# Fitting a minibinder to a DUF6673 surface

The surface covered by our binder was mostly helical, a stretch of nonpolar side chains mixed with polar and acidic ones. It belonged to a DUF6673 domain-containing protein, and the binder was a 71-residue miniprotein that faced it with the first and third of its three helices.

The target sequence, possibly a single domain of that protein: MAQPLSCGGGFMRPTEQCRGSTGGPHTRKEDIVMLTVLGKEIDFDVTSPADMQRYLDAEAAMQRAAASLPPDPNPAAMATMEGLRAYQDYLAAQCKLLTDFIDTAFGDGTCNALLGPKTSLSTLLDVMEALHDAISSQGVQYAQRFAAYKPNRATRRKAAK

The starting binder: MSREERIERIRQKIAEDLEELKKINPEKYEEVLKETNELYEEAEKSGKDKSLIALIAIWTRFLGMIISFLN

Computed backbone of the complex, before any changes:
């Protein structure tokens, strides 16, 4: 069974199949949020509890994986084939750590969609920077909106009494 | 781009986000700043302040704090 495509933001996608006009009173327009990263759209909404939980789970796994990596290789060891292989293994571990985080947090296949099959540490870091910028921009917009309409819950407690 | 240049750019992105958060919500800014500085200090004590992976771990935690602020 093919996975149905999620509803995109305000864009039109002809591949929306099982979720067509079930939207009742209104179409899902401005409420569907996408990140635009390296010219592609990622289905991630900073205000979605499910998306947030995915991110938090991915971050926790990243913290564990990062703590388990060996120290940076000694450059002097690069003078041997044994040291070169160790360095290449360490580089691969760094790329896997980033790929696993990105794909877990933002959806399976995200790195491949953004970079294609060929990845490198440099391009994975470029993806991380672009995701940072997109998330940060989205977060600022929502924080400003919340400050204008609805203070956080600590502030509500003070106002309620 | 060198490893060192990448590390500095990531630190700068975190600092820029903190300055923006300060404008929007100074109370939350102080909280996130304090936690972020503790992570930097822990990395320094561990000898990992120039480790790219350690910085990435701090970076993903920082973004998680920014996202959690919205929920």
């Amino acid at each position: 069974m093919a996975q149905p495509l999620s509803c995109g933001g305000g864009f039109m996608r002809p591949t929306e199949q099982c979720r067509g006009s079930t939207g009742g009173p209104h179409t899902r327009k401005e409420d569907i949020v996408m990140l635009t990263v390296l010219g592609k759209e990622i289905d991630f909404d900073v205000t979605s509890p499910a998306d947030m939980q995915r991110y938090l789970d991915a971050e926790a796994a990243m913290q564990r994986a990062a703590a388990s990596l060996p120290p940076d290789p000694n450059p002097a060891a690069m003078a041997t084939m044994e040291g070169l292989r160790a360095y290449q293994d360490y580089l691969a571990a760094q790329c896997k750590l980033l790929t696993d985080f990105i794909d877990t947090a933002f959806g399976d296949g995200t790195c491949n969609a953004l970079l294609g099959p060929k990845t490198s540490l440099s391009t994975l870091l470029d993806v991380m920077e672009a995701l940072h910028d997109a998330i940060s921009s989205q977060g600022v917009q929502y924080a400003q909106r919340f400050a204008a309409y609805k203070p956080n819950r600590a502030t509500r407690r003070k106002a309620a009494k | 781009m060198s490893r060192e240049e990448r590390i500095e750019r990531i630190r700068q992105k975190i600092a820029e986000d903190l300055e923006e958060l300060k404008k929007i919500n100074p109370e939350k800014y102080e909280e996130v700043l304090k936690e972020t500085n503790e992570l930097y200090e822990e990395a320094e004590k561990s000898g990992k302040d120039k480790s790219l992976i350690a910085l990435i771990a701090i970076w993903t935690r920082f973004l998680g704090m920014i996202i959690s602020f919205l929920n």

All structures and binding outcomes here were computed rather than measured. Each mutant was made from, and compared with, the current lead, meaning the best design up to that point.

## 1. R6L

The R6L mutant had far lower predicted affinity than the starting binder. Arg6, on binder helix 1, had formed salt bridges with target Asp126 and Glu129 and hydrogen-bonded to target Ser122. Leucine kept only the packing against target Leu125, which suggested that this acidic patch needed a positive partner.

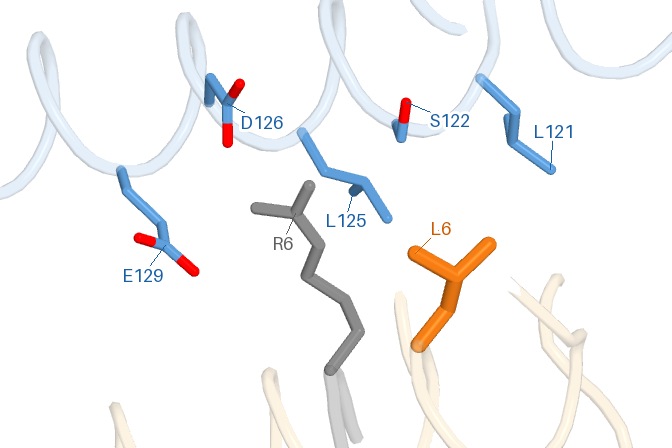
R6L, with the old side chain in gray, the new one in orange, and target residues including Ser122, Leu125, Asp126 and Glu129 in blue. Each close-up shows one of several predicted models, with close polar atoms joined by dashes; the text goes by what most predictions agree on, which may be fewer bonds.

## 2. I56K

Within the binder, I56K greatly decreased the computed affinity. Ile56, on binder helix 3, had nestled against target Met62, Leu98 and Leu125. The pose shifted, and lysine lay against target Gln63 instead, probably because a charge was costly to bury among those nonpolar side chains.

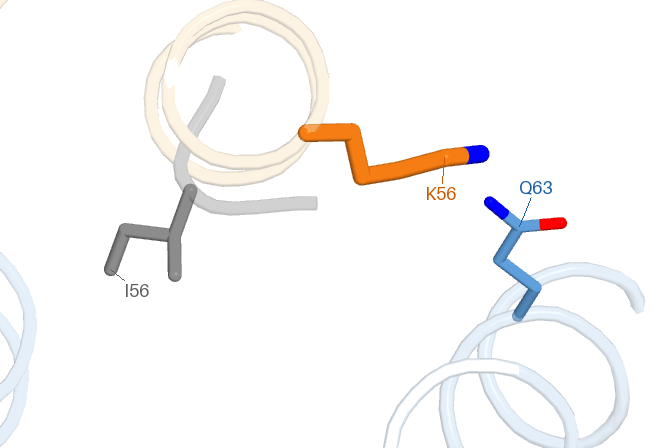
I56K beside target Gln63, with the old binder laid onto the new pose.

## 3. T60V

With T60V, the binder's modelled hold on the target tightened, and this mutant became the current lead. Valine preserved threonine's backbone hydrogen bond to target Tyr55 and its contact with target Met62 and Phe101, while adding packing against target Tyr55 and Glu59. Exchanging a hydroxyl for a methyl kept the branched shape and likely suited the greasy surroundings better.

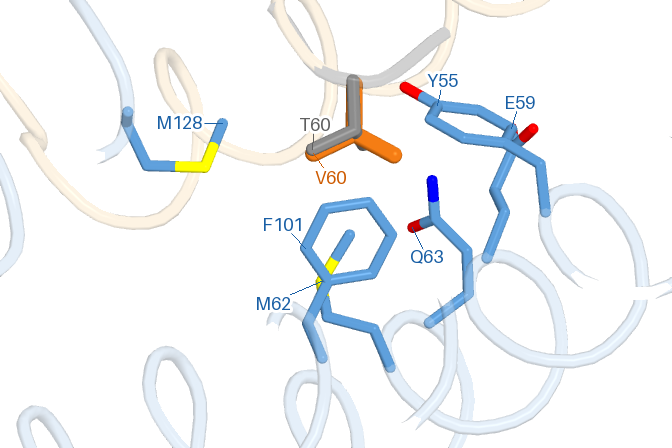
T60V among target Tyr55, Glu59, Met62 and Phe101.

## 4. L63Q

For L63Q, the prediction was a large loss of affinity. Leu63, on binder helix 3, had rested on target His132. Glutamine kept that contact, reached target Tyr55 and Ile135, and hydrogen-bonded to target Ser136. Those additions may not have repaid the cost of stripping water from an amide.

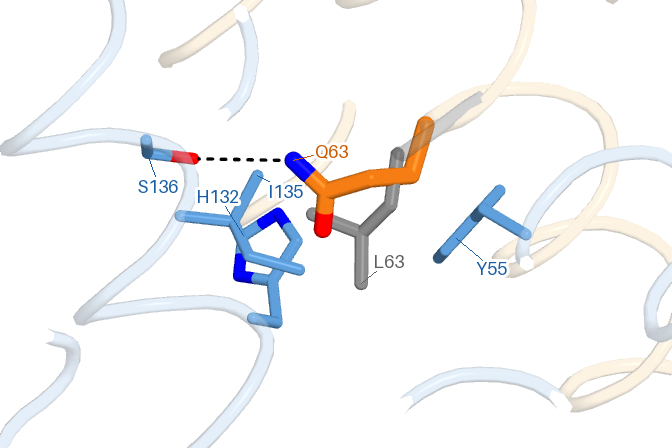
L63Q with target Tyr55, His132, Ile135 and Ser136.

## 5. I24V + W59E

When I24V + W59E was made, predicted binding went up, and both mutations joined T60V in the current lead. On binder helix 1, Ile24 had touched target Val140 and Ala143, whereas valine met target Gln144. On helix 3, the binder's new Glu59 gave up tryptophan's packing against target Met128 and Glu129, but still touched and hydrogen-bonded to target His132.

Elsewhere, binder Lys13 gained a salt bridge to target Glu129 and binder Asn25 engaged target Ala143, while binder Arg6 let go of target Ser122. Since the mutations arrived together, neither could take the credit alone.

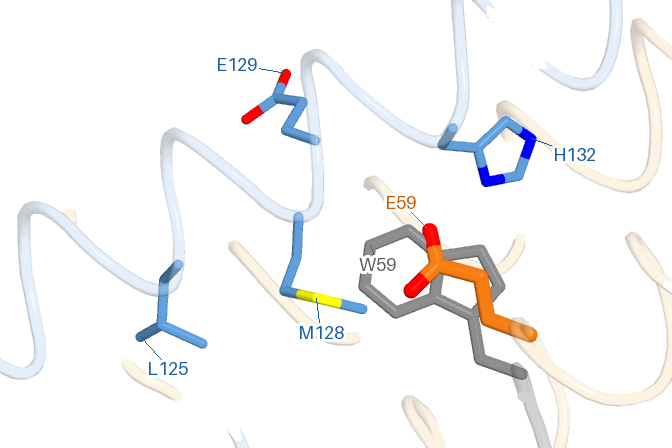
W59E with target Leu125, Met128, Glu129 and His132.

## 6. S51R

The computed outcome of S51R was a severe loss of binding. Ser51, in a binder loop, had made no stable contact with the target, and with arginine there the binder could not be placed reliably. The contacts offered no explanation.

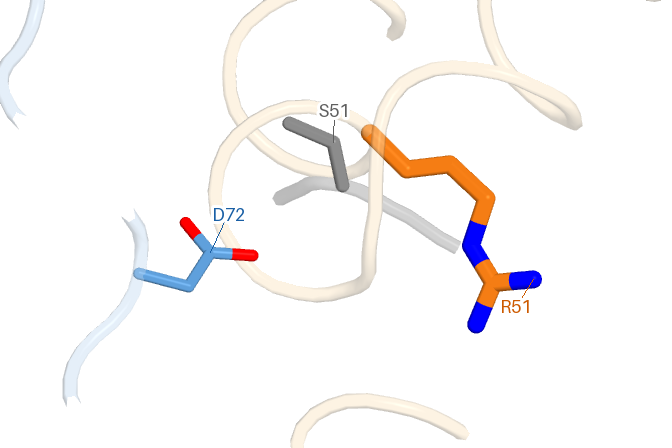
S51R with target Asp72.

## 7. N25H

Against the current lead, N25H had much lower expected affinity. Asn25, in the loop after binder helix 1, had hydrogen-bonded to the backbone of target Ala143 and leaned on target Ala143 and Ala147. The bulkier ring perhaps could not reproduce that fit, although the mutant's pose was too uncertain to tell.

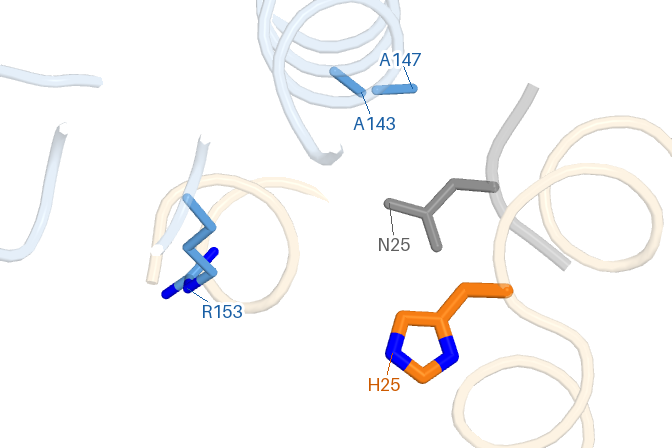
N25H with target Ala143, Ala147 and Arg153.

## 8. R61L

The R61L mutation sharply decreased the binder's predicted affinity. Arg61, on binder helix 3, had lain along target Glu59 and formed a salt bridge with it. Leucine found no lasting partner, the pose moved, and binder Glu20, Val24 and Asn25 lost contacts. The charge pair had plausibly helped to set the binder's orientation.

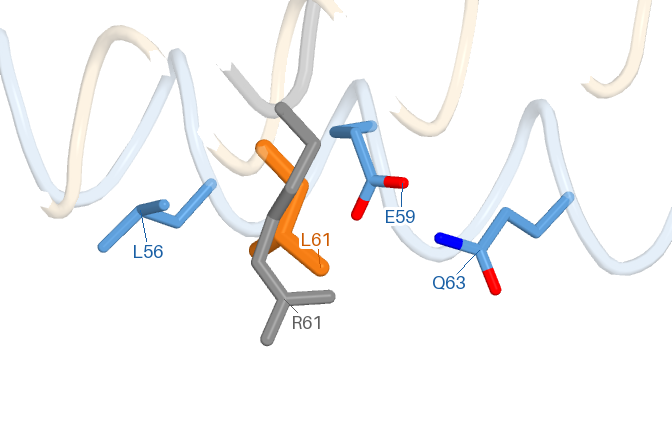
R61L with target Leu56, Glu59 and Gln63.

## 9. S46A

With S46A, the modelled grip on the target loosened considerably. Neither serine nor alanine at this position on binder helix 2 engaged the target consistently. Binder Asn25 lost its contact with target Ala143, but how the mutation might have caused that remained unclear.

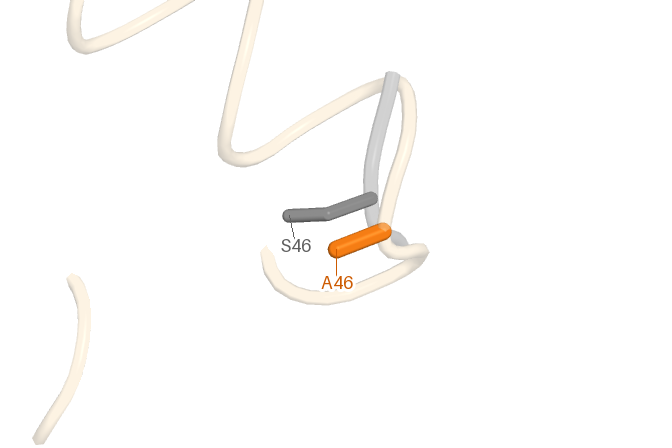
S46A, with no target residue near enough to be drawn.

## 10. I53L + G64L

For I53L + G64L, the predicted result was a steep fall in affinity. On binder helix 3, Ile53 had packed against target Ala66, Leu69, Gln94 and Leu97, while Gly64 had just grazed target Met52 and Tyr55. In the shifted pose, neither leucine held on to the target. A bulky side chain in place of glycine may have pushed the helix away, but that mutation was not tested alone.

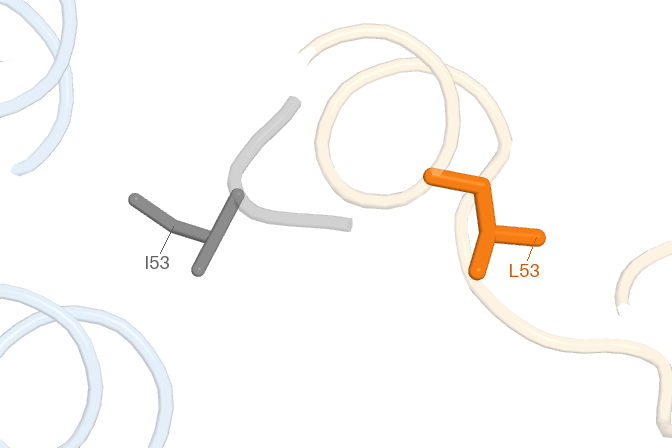
I53L, with the old binder laid onto the new pose and no target residue close enough to be drawn.

## 11. R61K + L63A

Once R61K + L63A was introduced, computed binding dropped a long way. Binder Lys61 kept the positive charge but not arginine's salt bridge to target Glu59. Binder Leu63 had covered target His132, Ile135 and Ser136, whereas alanine only brushed target Tyr55 and His132, and the pose changed. Either shortened side chain could have been responsible.

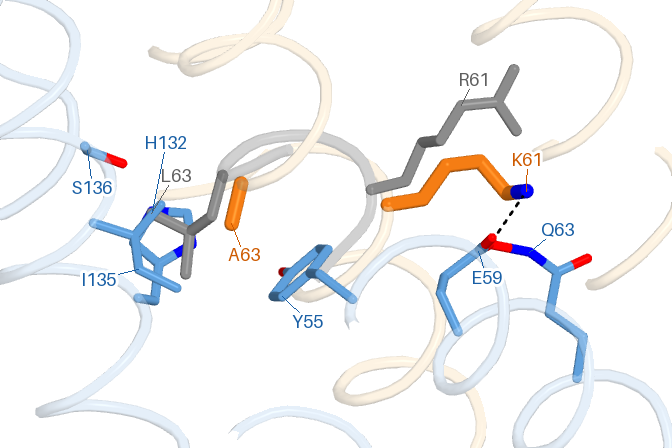
R61K + L63A with target Tyr55, Glu59, His132, Ile135 and Ser136.

## 12. D17Q

The outcome of D17Q was a loss of predicted binding. Like aspartate, glutamine at this site on binder helix 1 hydrogen-bonded to target His132 and Ser136, and it also packed against both. However, binder Glu20 parted from target Val140. The shorter, charged aspartate may have fitted better, though the local contacts did not show why.

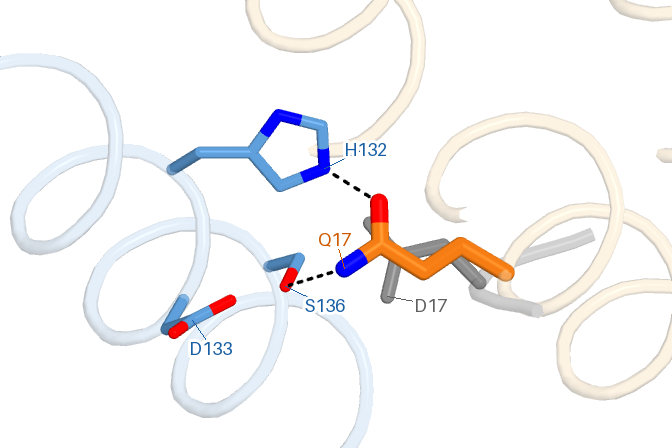
D17Q with target His132, Asp133 and Ser136.

## 13. L63N + G64L

The L63N + G64L mutant fell far below the current lead in modelled affinity. Binder Asn63 lost leucine's packing against target His132, Ile135 and Ser136, and binder Leu64 lost glycine's light touch on target Met52 and Tyr55. The pose shifted, separating binder Lys13 and Asp17 from target His132. Lost nonpolar surface and added bulk were both plausible causes.

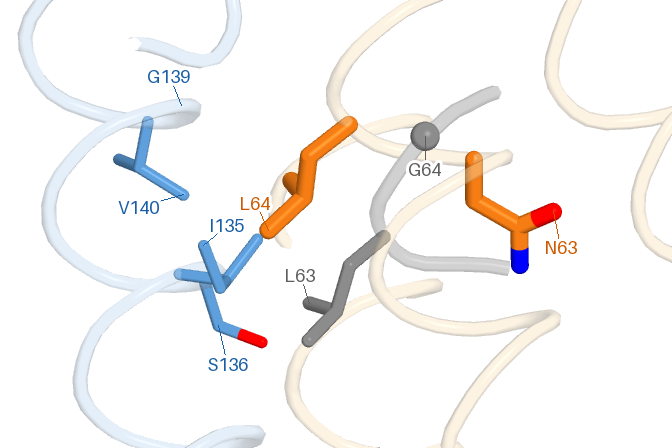
L63N + G64L with target Ile135, Ser136, Gly139 and Val140, the old binder laid onto the new pose.

## 14. E27I

Within the binder, E27I hardly altered the expected affinity, so the current lead stood. Glu27, on binder helix 2, had only skimmed target Arg153, and isoleucine made no persistent contact. There was apparently little here to lose.

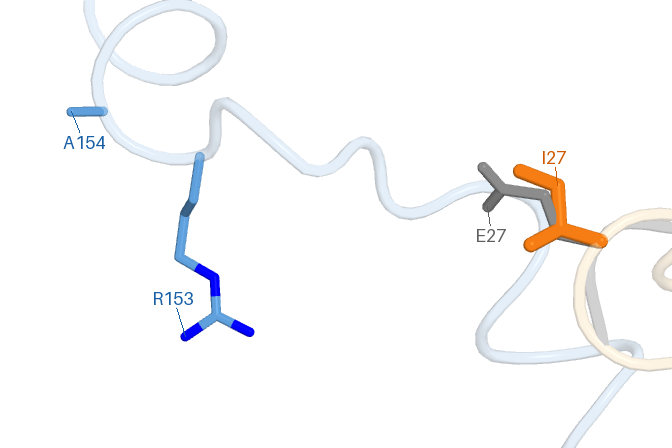
E27I with target Arg153 and Ala154.

## 15. A57G

With A57G, the predicted hold was essentially unchanged, and the mutation was not kept. Ala57, on binder helix 3, had hydrogen-bonded to target Gln63 through its backbone. Glycine did the same, which suggested that the methyl group contributed little.

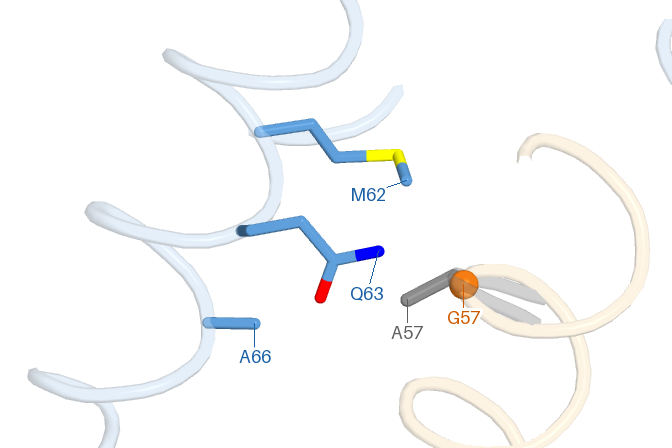
A57G with target Met62, Gln63 and Ala66.

## 16. I53L + I66L

For I53L + I66L, the prediction was about the same affinity, and the current lead remained. Binder Leu53 retained target Gln94 but lost isoleucine's contact with target Ala66, Leu69 and Leu97. Binder Leu66 kept target Gly139 and added target Ser136. Unless these effects cancelled, I53L was tolerable, casting suspicion on G64L in the earlier pairing.

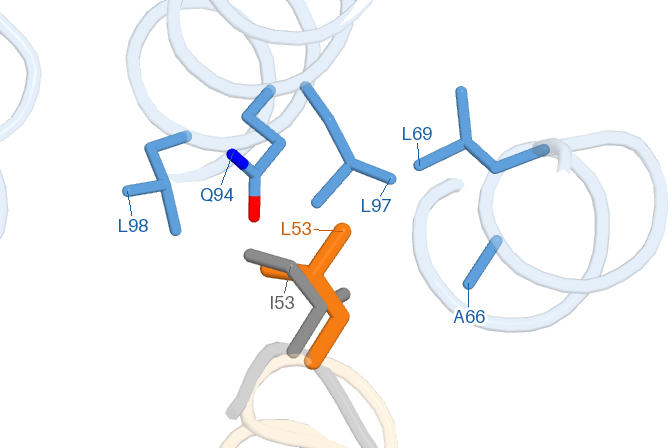
I53L with target Ala66, Leu69, Gln94 and Leu97.

## 17. I56F + F69T

When I56F + F69T was made, modelled binding went down sharply. Binder Ile56 had sat against target Met62 and Leu98, whereas phenylalanine met target Leu125 and Met128. Near the binder's C-terminus, Thr69 lost the contact that Phe69 had made with target Phe146. Either a poorly fitting new ring or the missing old one could have explained the drop.

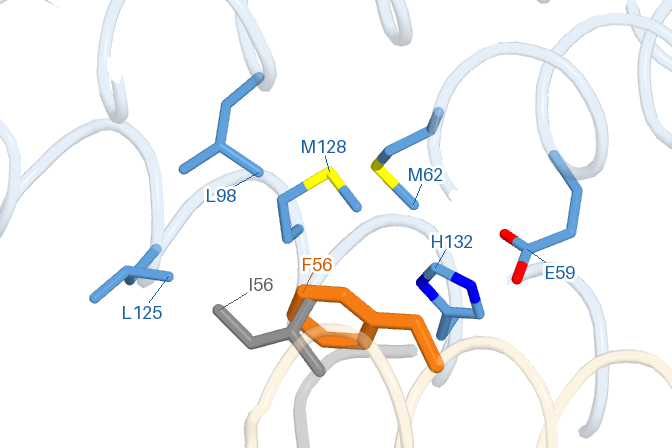
I56F with target Met62, Leu98, Leu125 and Met128.

## 18. R3E

The outcome of R3E was no real change in computed binding, and it was not carried forward. Arg3, at the start of binder helix 1, had formed a salt bridge with target Asp72, while glutamate had no regular partner. That bridge seemed dispensable, perhaps because water competed for it.

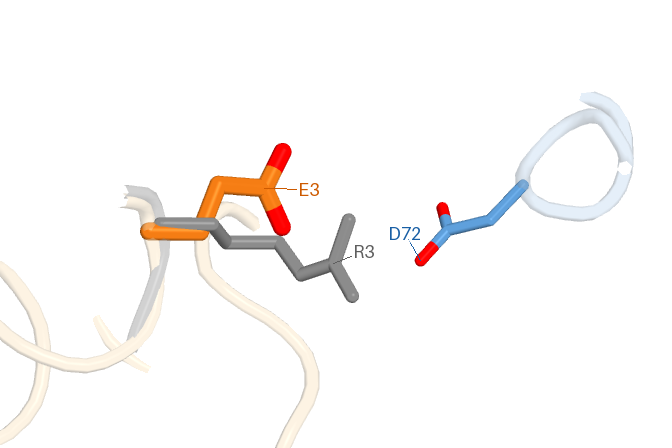
R3E with target Asp72.

## 19. A57N

The A57N mutant was similar to the current lead in predicted affinity and did not replace it. Binder Asn57 lacked alanine's backbone hydrogen bond to target Gln63 and made only glancing contact with target Met62, Gln63 and Ala66. Even that bond therefore appeared to matter little.

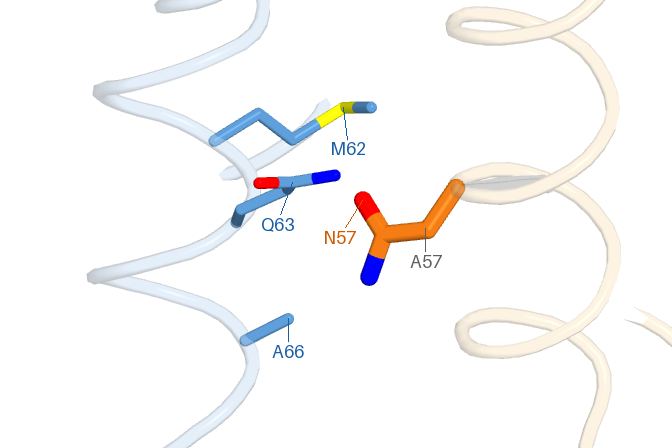
A57N with target Met62, Gln63 and Ala66.

## The final design and what this target wanted

The best design overall carried I24V + W59E + T60V. It was predicted to bind far better than the start, and its interface was modelled with confidence.

Its sequence: MSREERIERIRQKIAEDLEELKKVNPEKYEEVLKETNELYEEAEKSGKDKSLIALIAIEVRFLGMIISFLN

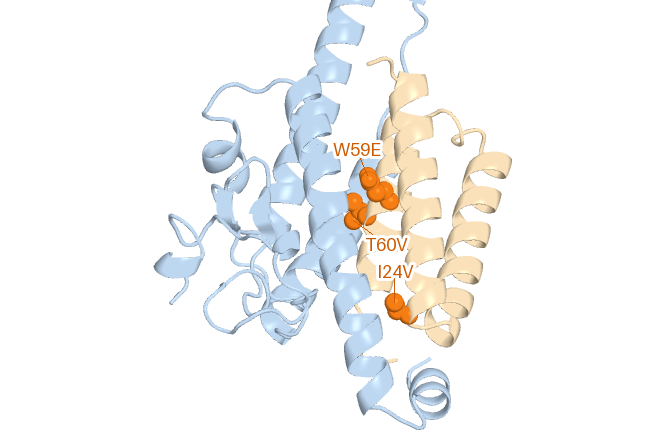
The whole final complex, with the target in pale blue, the binder in pale orange and the side chains changed by I24V + W59E + T60V as orange spheres.

On binder helix 3, the predictions favored aliphatic side chains: Ile56 against target Met62 and Leu98, Val60 against target Tyr55, Met62 and Phe101, and Leu63 against target His132 and Ile135. Beside them, they favored binder Arg61 paired with target Glu59. Binder position 59 did not need a large aromatic ring, at least alongside Val24.

Along binder helix 1 and the following loop, they favored charged and polar partners: Arg6 for target Asp126 and Glu129, Asp17 for target His132 and Ser136, and Asn25 for the backbone of target Ala143. Binder positions 3, 27 and 57 tolerated what was tried.

In the binder, the predictions argued against leucine in place of Arg6 or Arg61, lysine at 56, a polar side chain at 63 and, less certainly, bulk at 64. They also favored keeping binder Ser46 and Ser51, even though neither had a steady partner on the target.